Substitutions in a nanobody against uroporphyrinogen-III C-methyltransferase

The starting design is a 124-residue nanobody that rests its CDR2 and CDR3 loops on a mostly helical face of a bacterial uroporphyrinogen-III C-methyltransferase. All structures and effects on binding described here are computed, not measured.

Target sequence: MYSIQCKRIYEEKTDKDGFRILTDRLWPRGITKERAALDNWAKEMSPSTFLRKTFNHKEENFPLFEKQYWEELEKNPEKEQFIALVREHLAHENVTLLYATKEERFNQAVVMEGWLKEKLSEEAKEHSA

Starting nanobody: DVQLVESGGGLVQPGGSLRLSCAASGFTFSDYSMGWFRQAPGKEREFIGAISWSVNIEYYAVSEKGRFTISRDNSKNTLYLQMNSLRPEDTAVYYCAAKLLRLHSIVAGTGYYWGQGTLVTVSS

Predicted structure:
Amino acid sequence: MYSIQCKRIYEEKTDKDGFRILTDRLWPRGITKERAALDNWAKEMSPSTFLRKTFNHKEENFPLFEKQYWEELEKNPEKEQFIALVREHLAHENVTLLYATKEERFNQAVVMEGWLKEKLSEEAKEHSA
Amino acid sequence: DVQLVESGGGLVQPGGSLRLSCAASGFTFSDYSMGWFRQAPGKEREFIGAISWSVNIEYYAVSEKGRFTISRDNSKNTLYLQMNSLRPEDTAVYYCAAKLLRLHSIVAGTGYYWGQGTLVTVSS
Repeated sequence: MYSIQCKRIYEEKTDKDGFRILTDRLWPRGITKERAALDNWAKEMSPSTFLRKTFNHKEENFPLFEKQYWEELEKNPEKEQFIALVREHLAHENVTLLYATKEERFNQAVVMEGWLKEKLSEEAKEHSA
Repeated sequence: DVQLVESGGGLVQPGGSLRLSCAASGFTFSDYSMGWFRQAPGKEREFIGAISWSVNIEYYAVSEKGRFTISRDNSKNTLYLQMNSLRPEDTAVYYCAAKLLRLHSIVAGTGYYWGQGTLVTVSS
């Protein structure tokens, strides 16, 4: 079974990465397109500039950040296309959400992973009914 | 189908320690954010702390930092609350709660599944 996972973009690419999606709004420093080897740059699905600045990767702000980014994802006009893209690739490969920050836990990729898992789980329940 | 069963409550002297457990079944434990809450007689339910579904991202009510530690063991499907330096004001029924994925829902007190609670009494 294929899964969604998070990985820092500076870590070495492996075949187990599958479909590689960058979740940062800005291009990460010090990495070329060839090394990044992206299949998709989800720039339009990244947190708003306002939300990113108010969060600033502080642990104490993470629950609020998760809530507000979840709301941004739910209201995003491209969300259905993005969910469909992820679903399509999960049928035959892993999907890896890439992020640049050294903060492996309190970041936007972790929030997006949870949100995608929820959306895909809701679709499975609808089809099994 | 889903069950959350708290245990470890009891009578303890002020200054003492107690470890609560919450045994979970009926769902994929590692996909759930979990939290601890308490309710004293005549008071509203109070948030203590939460732990995220993916990695052990812990979040505590500001007033409880330093005395209480939340943890989980996904291999045992169990959530824990270690309580130290207990005071009479900590006397309450303690509940665990679970929500699929959303840590923020637990912090907001909107968990989907709840246990029946375990009584902690702090008294000399």

Numbering runs sequentially along each chain rather than by an antibody scheme. In CDR2, W53 lies against target E113, G114 and K117, V55, N56 and I57 gather around target R105, and Y59 covers target E60 and P63. In CDR3, L101 through H104 span target helical residues from F62 to W70, along with K117 and E118. This design is the first reference, the running best on which each candidate is built and against which it is judged.

Y59W/H104V is predicted to diminish binding. Binder H104 fits among target P63, E66, K67 and W70 and hydrogen-bonds to E66, a role that a short, nonpolar valine probably cannot fill. The candidate has no reliable pose, however, and the larger ring at 59 may share the blame.

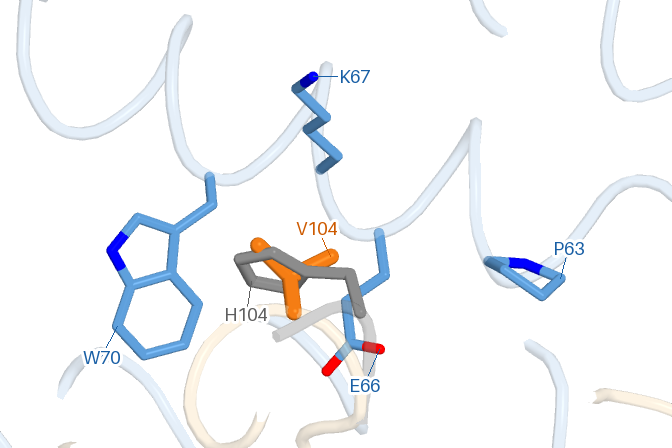
H104V beside target P63, E66, K67 and W70, with the old side chain gray, the new one orange and target residues blue. In every panel, a dashed line is a polar contact in that particular model; some don't hold up in repeat predictions, and the text doesn't count them.

Y59N alone also diminishes predicted binding. It replaces the ring lying over target E60 and P63 with a small amide, but the resulting complex is too uncertain to show whether the missing ring or the asparagine itself is responsible.

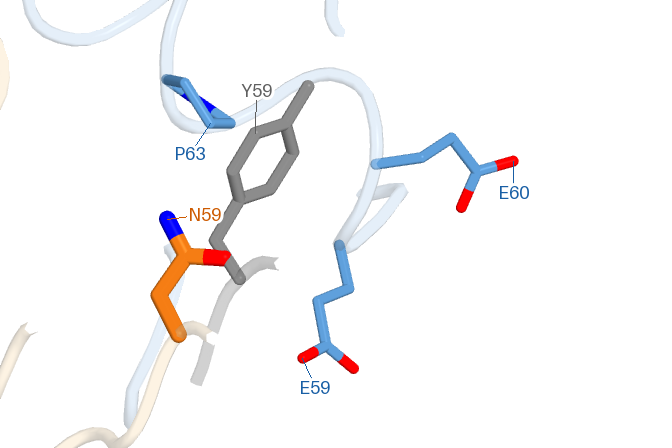
Y59N near target E59, E60 and P63.

For L100K/R102Y, modelled binding is diminished, and no dependable pose emerges. Binder L100 only grazes target E118, whereas R102 forms a salt bridge with it and leans on target W70. Tyrosine cannot supply that charge, a likely cause, though the substitutions are not separated.

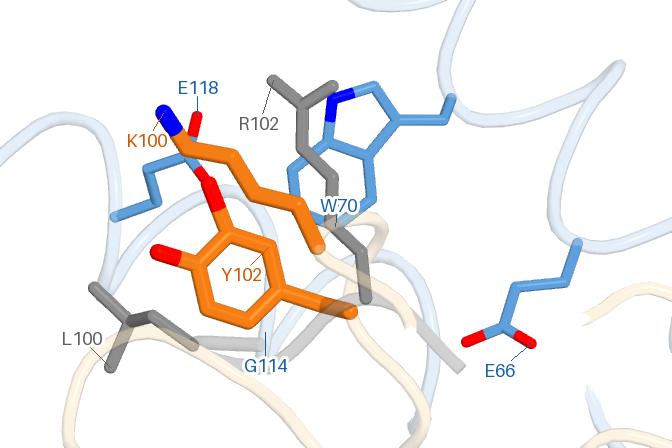
R102Y and L100K with target E66, W70, G114 and E118.

G26W/E58T is predicted to boost binding greatly. Binder E58 hardly reaches target E59, while T58 hydrogen-bonds to it, plausibly replacing repulsion between acids with a favorable polar contact. Position 26 in CDR1 makes no lasting contact before or after. Target E123 also gains hydrogen bonds from binder T28 and Y32 and packing from L100. Neither substitution can be credited alone, and both enter the reference.

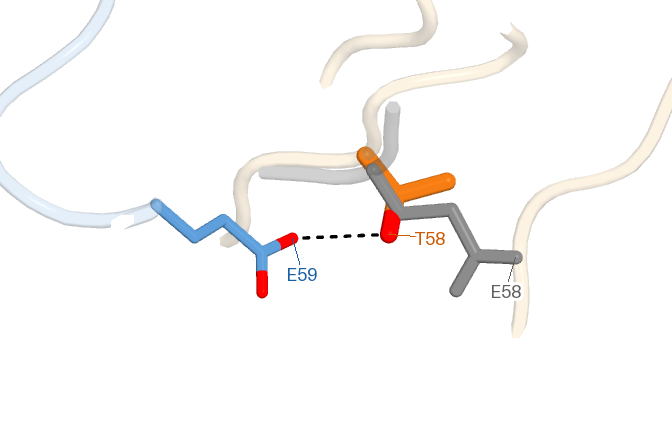
E58T beside target E59.

L100Y/A108D boosts predicted binding and becomes the reference. Binder L100 rests on target E123 and A124; tyrosine keeps the A124 contact and both packs against and hydrogen-bonds to target S121. Where binder A108 has no stable partner, aspartate forms a salt bridge with target K67. Binder H104 meanwhile loses its packing on target P63.

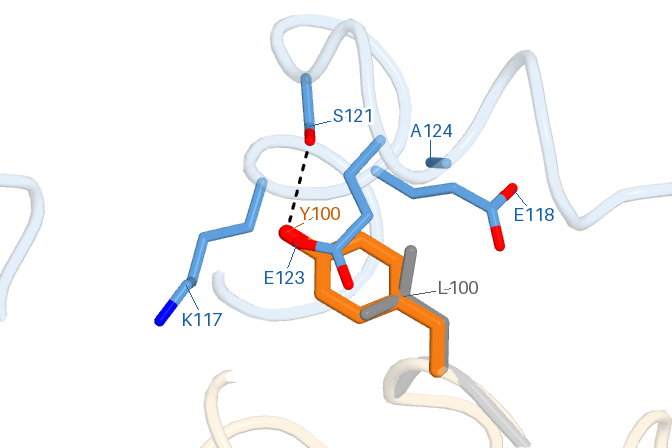
L100Y among target K117, E118, S121, E123 and A124.

With K99D/Y100E, computed binding is sharply diminished. Binder K99 merely brushes target H127 and S128, but Y100 supplies the ring and hydrogen bond at target S121. The pose is unresolved; two new acids near target E118 and E123 may add repulsion to that loss.

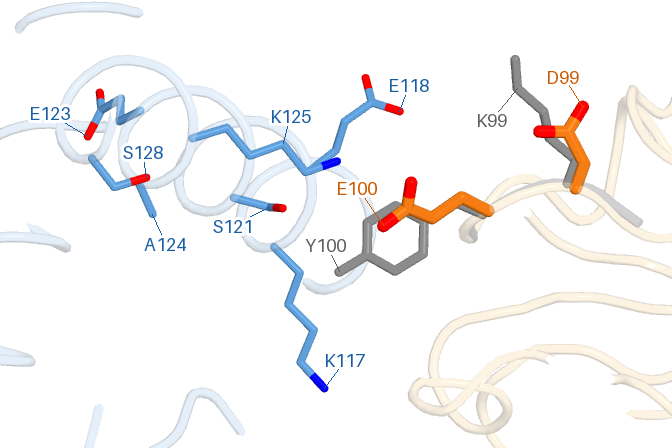
Y100E and K99D with target residues including E118, S121, E123 and S128.

D108S is predicted to diminish binding greatly. Serine loses the salt bridge to target K67 and finds no replacement. Binder H104 regains target P63, but the hydrogen bonds from binder Y32 and Y100 disappear, as does the packing of binder Y112 on target H127. This single substitution suggests that the charge at 108 helps seat the wider interface.

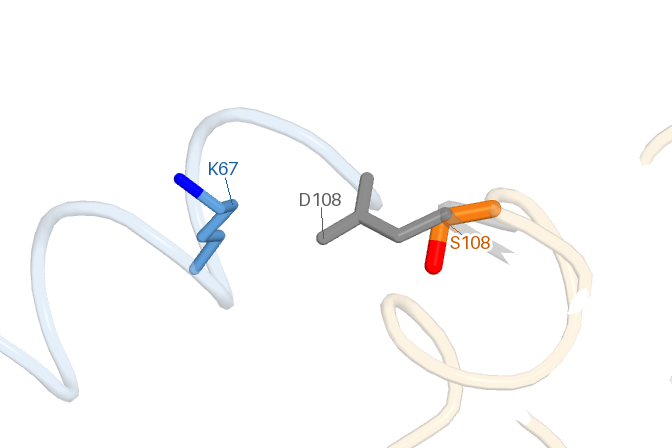
D108S beside target K67.

Y32K strongly diminishes modelled binding. The tyrosine lies against target E123 and hydrogen-bonds to it, whereas lysine, despite its complementary charge, settles on nothing. The salt bridge from binder D31 to target K117 also goes, along with contacts from binder W53 and Y100, so the ring may help position its neighbors.

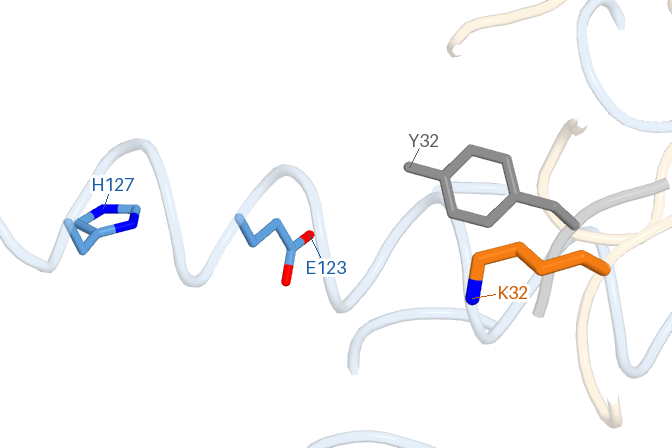
Y32K near target E123 and H127.

Predicted binding is much diminished by L101V/D108Y, and the nanobody cannot be placed with confidence. Valine shortens a side chain that lies along target K117 and E118, and tyrosine removes the charge paired with target K67. Given D108S, the latter could suffice, leaving the cost of L101V unknown.

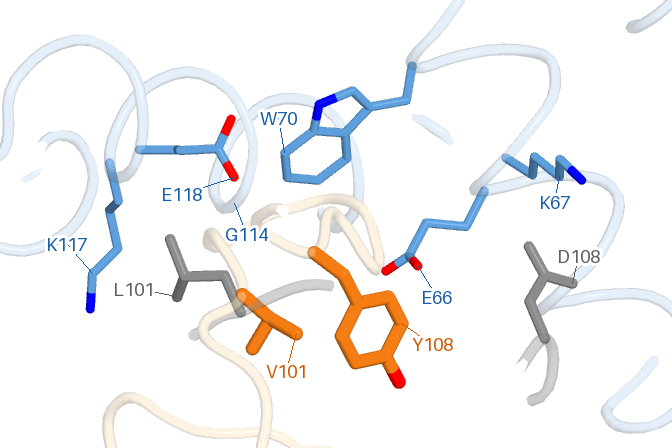
L101V and D108Y laid onto the earlier design's pose, with target residues including K67, K117 and E118.

R102S is expected to diminish binding severely. Serine has neither the length to lie against target W70 nor the charge to pair with target E118. Although no trustworthy pose remains to inspect, this candidate isolates the importance of the arginine.

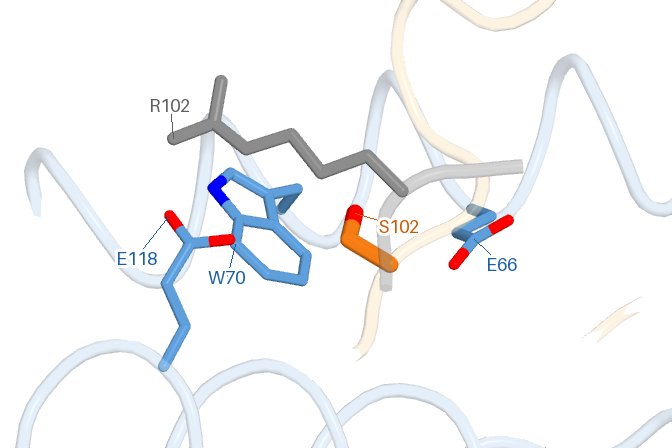
R102S with target E66, W70 and E118.

V55R is predicted to boost binding and is carried into the reference. Valine touches only target R105. Arginine keeps that packing, adds a backbone hydrogen bond there, and reaches target V110 and E113, forming a salt bridge with the latter. A long chain with a charged tip appears to suit this mixed patch. Binder T58 also gains a backbone hydrogen bond to target E59, while binder W53 loses target G114.

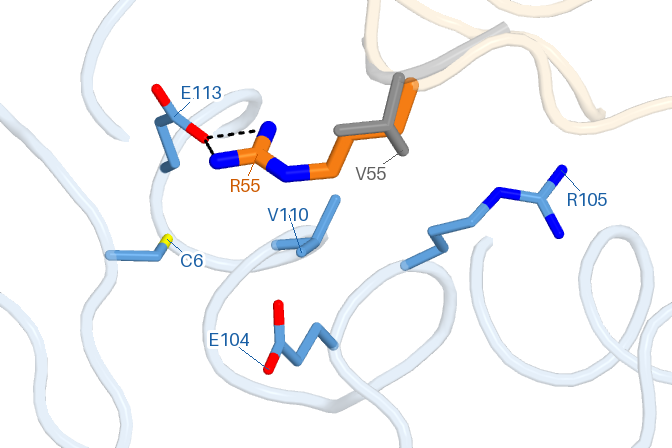
V55R among target C6, E104, R105, V110 and E113.

Y112F leaves predicted binding about the same, so the reference stands. Phenylalanine gives up the tyrosine's contact with target H127, and binder D108 gains packing on target K67. The H127 contact seems to contribute little.

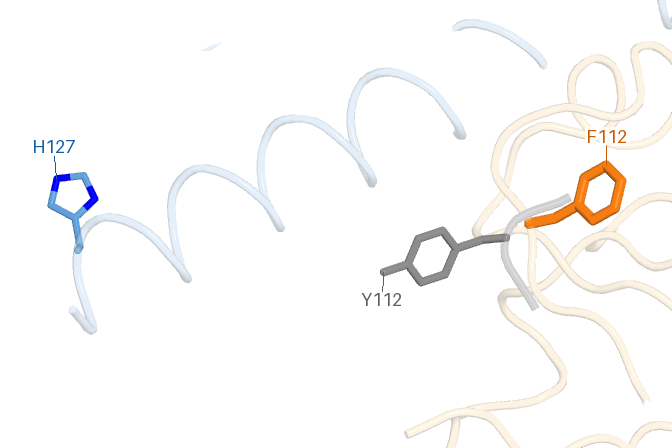
Y112F beside target H127.

N56H/Y59W diminishes computed binding. Histidine retains the backbone hydrogen bond to target R105, and tryptophan still covers target E60 and P63. The losses lie nearby: a hydrogen bond from binder T58 to target E59, and the packing of binder L103 on target P63. Either larger side chain might be nudging its neighbors.

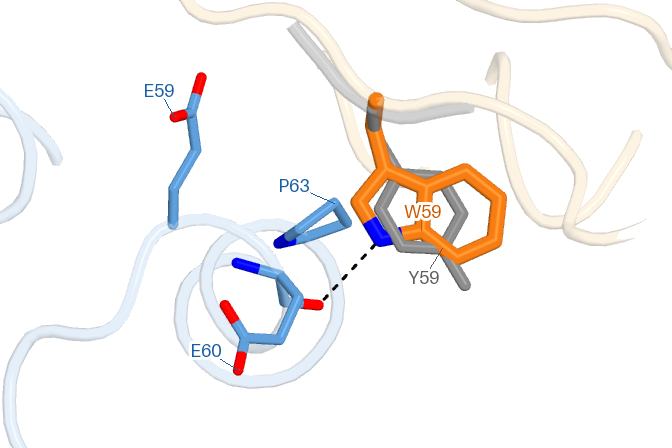
Y59W near target E59, E60 and P63.

With K99S/Y112K, modelled binding is essentially unchanged, and neither substitution is kept. Binder K99 only skims target A129, Y112 rests on target H127, and neither replacement holds a contact. This end of the target again looks dispensable.

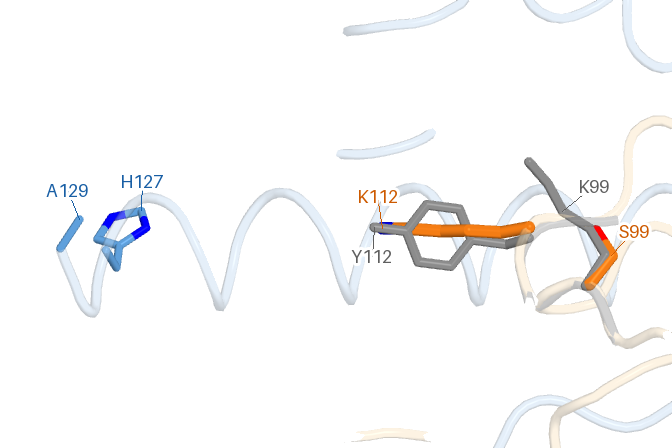
Y112K and K99S with target H127 and A129.

D31W/K99W is predicted to diminish binding greatly and gives no convincing pose. It removes the acid that pairs with target K117 and introduces two bulky rings. Since serine is tolerated at binder position 99, the lost salt bridge or crowding by either tryptophan is a likelier cause than the missing lysine.

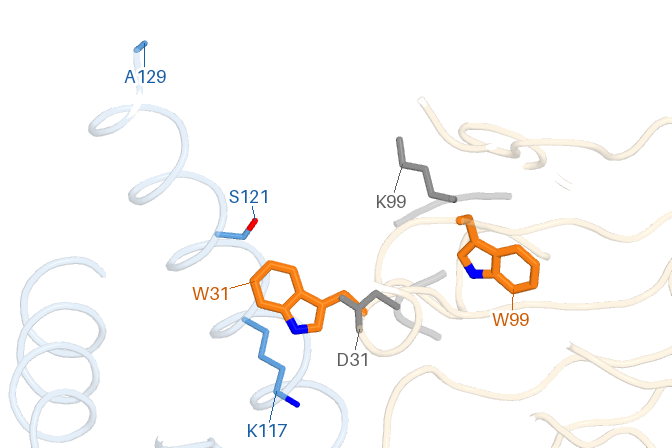
D31W and K99W with target K117, S121 and A129.

Y59G/Y112A has little effect on predicted binding, and the reference is retained. The packing on target E60, P63 and H127 vanishes with the two rings. A ring at binder position 59 is therefore not required here, and lost packing alone does not explain Y59N, which was made in an earlier background.

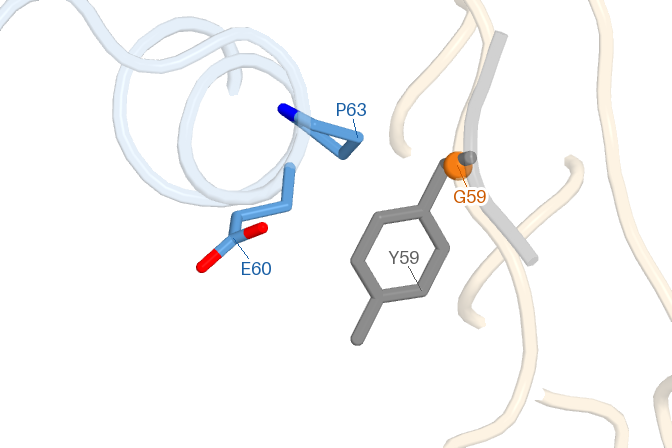
Y59G near target E60 and P63.

R102G/H104G diminishes expected binding by a wide margin, leaving the pose undetermined. It strips away the side chains that engage target P63, E66, K67, W70 and E118, and the glycines may also loosen CDR3. Because R102S is so costly alone, the share due to H104G is unclear.

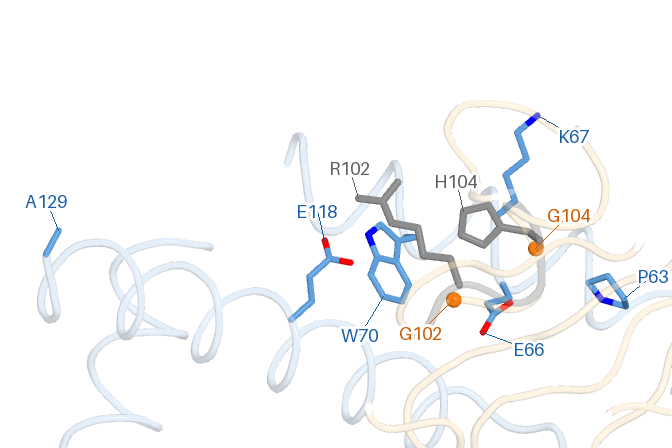
H104G and R102G with target residues including P63, E66, K67, W70 and E118.

The best design overall is G26W/V55R/E58T/L100Y/A108D, which has a confidently modelled interface and is predicted to bind far better than the start.

Final nanobody: DVQLVESGGGLVQPGGSLRLSCAASWFTFSDYSMGWFRQAPGKEREFIGAISWSRNITYYAVSEKGRFTISRDNSKNTLYLQMNSLRPEDTAVYYCAAKYLRLHSIVDGTGYYWGQGTLVTVSS

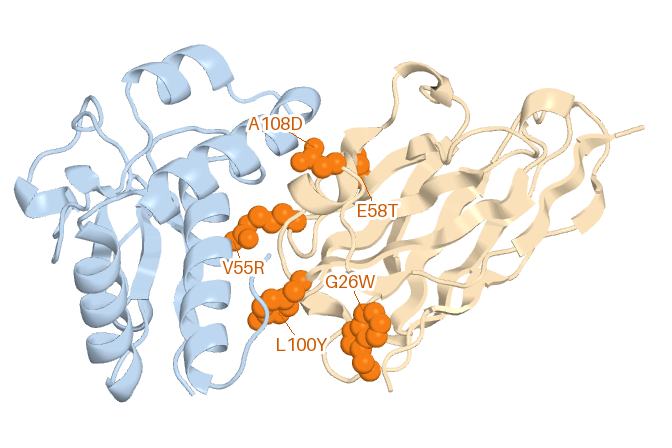
The final complex, with the target pale blue, the binder pale orange and side chains that differ from the start as orange spheres.

The predictions favor a binder that answers this target's charges with side chains of suitable reach. The clearest cases are arginine at 102 for target W70 and E118, aspartate at 108 for target K67, and arginine at 55 for target V110 and E113. Tyrosine is strongly preferred to lysine at 32, although it is not among the final design's steady contacts. Support for binder D31, T58, Y100, L101 and H104 comes only from paired substitutions. It points to an acid facing target K117, hydrogen-bonding groups for target E59, S121 and E66, and a leucine along target K117 and E118.

The predictions disfavor shrinking the central CDR3 side chains, removing the charge at 102 or 108, placing acids at both 99 and 100, and adding bulk at the pairs 31/99 and 56/59. Binder position 112 tolerates varied side chains, and in the final background serine at 99 and glycine at 59 are accepted too, so a residue can touch this target without adding much to predicted binding.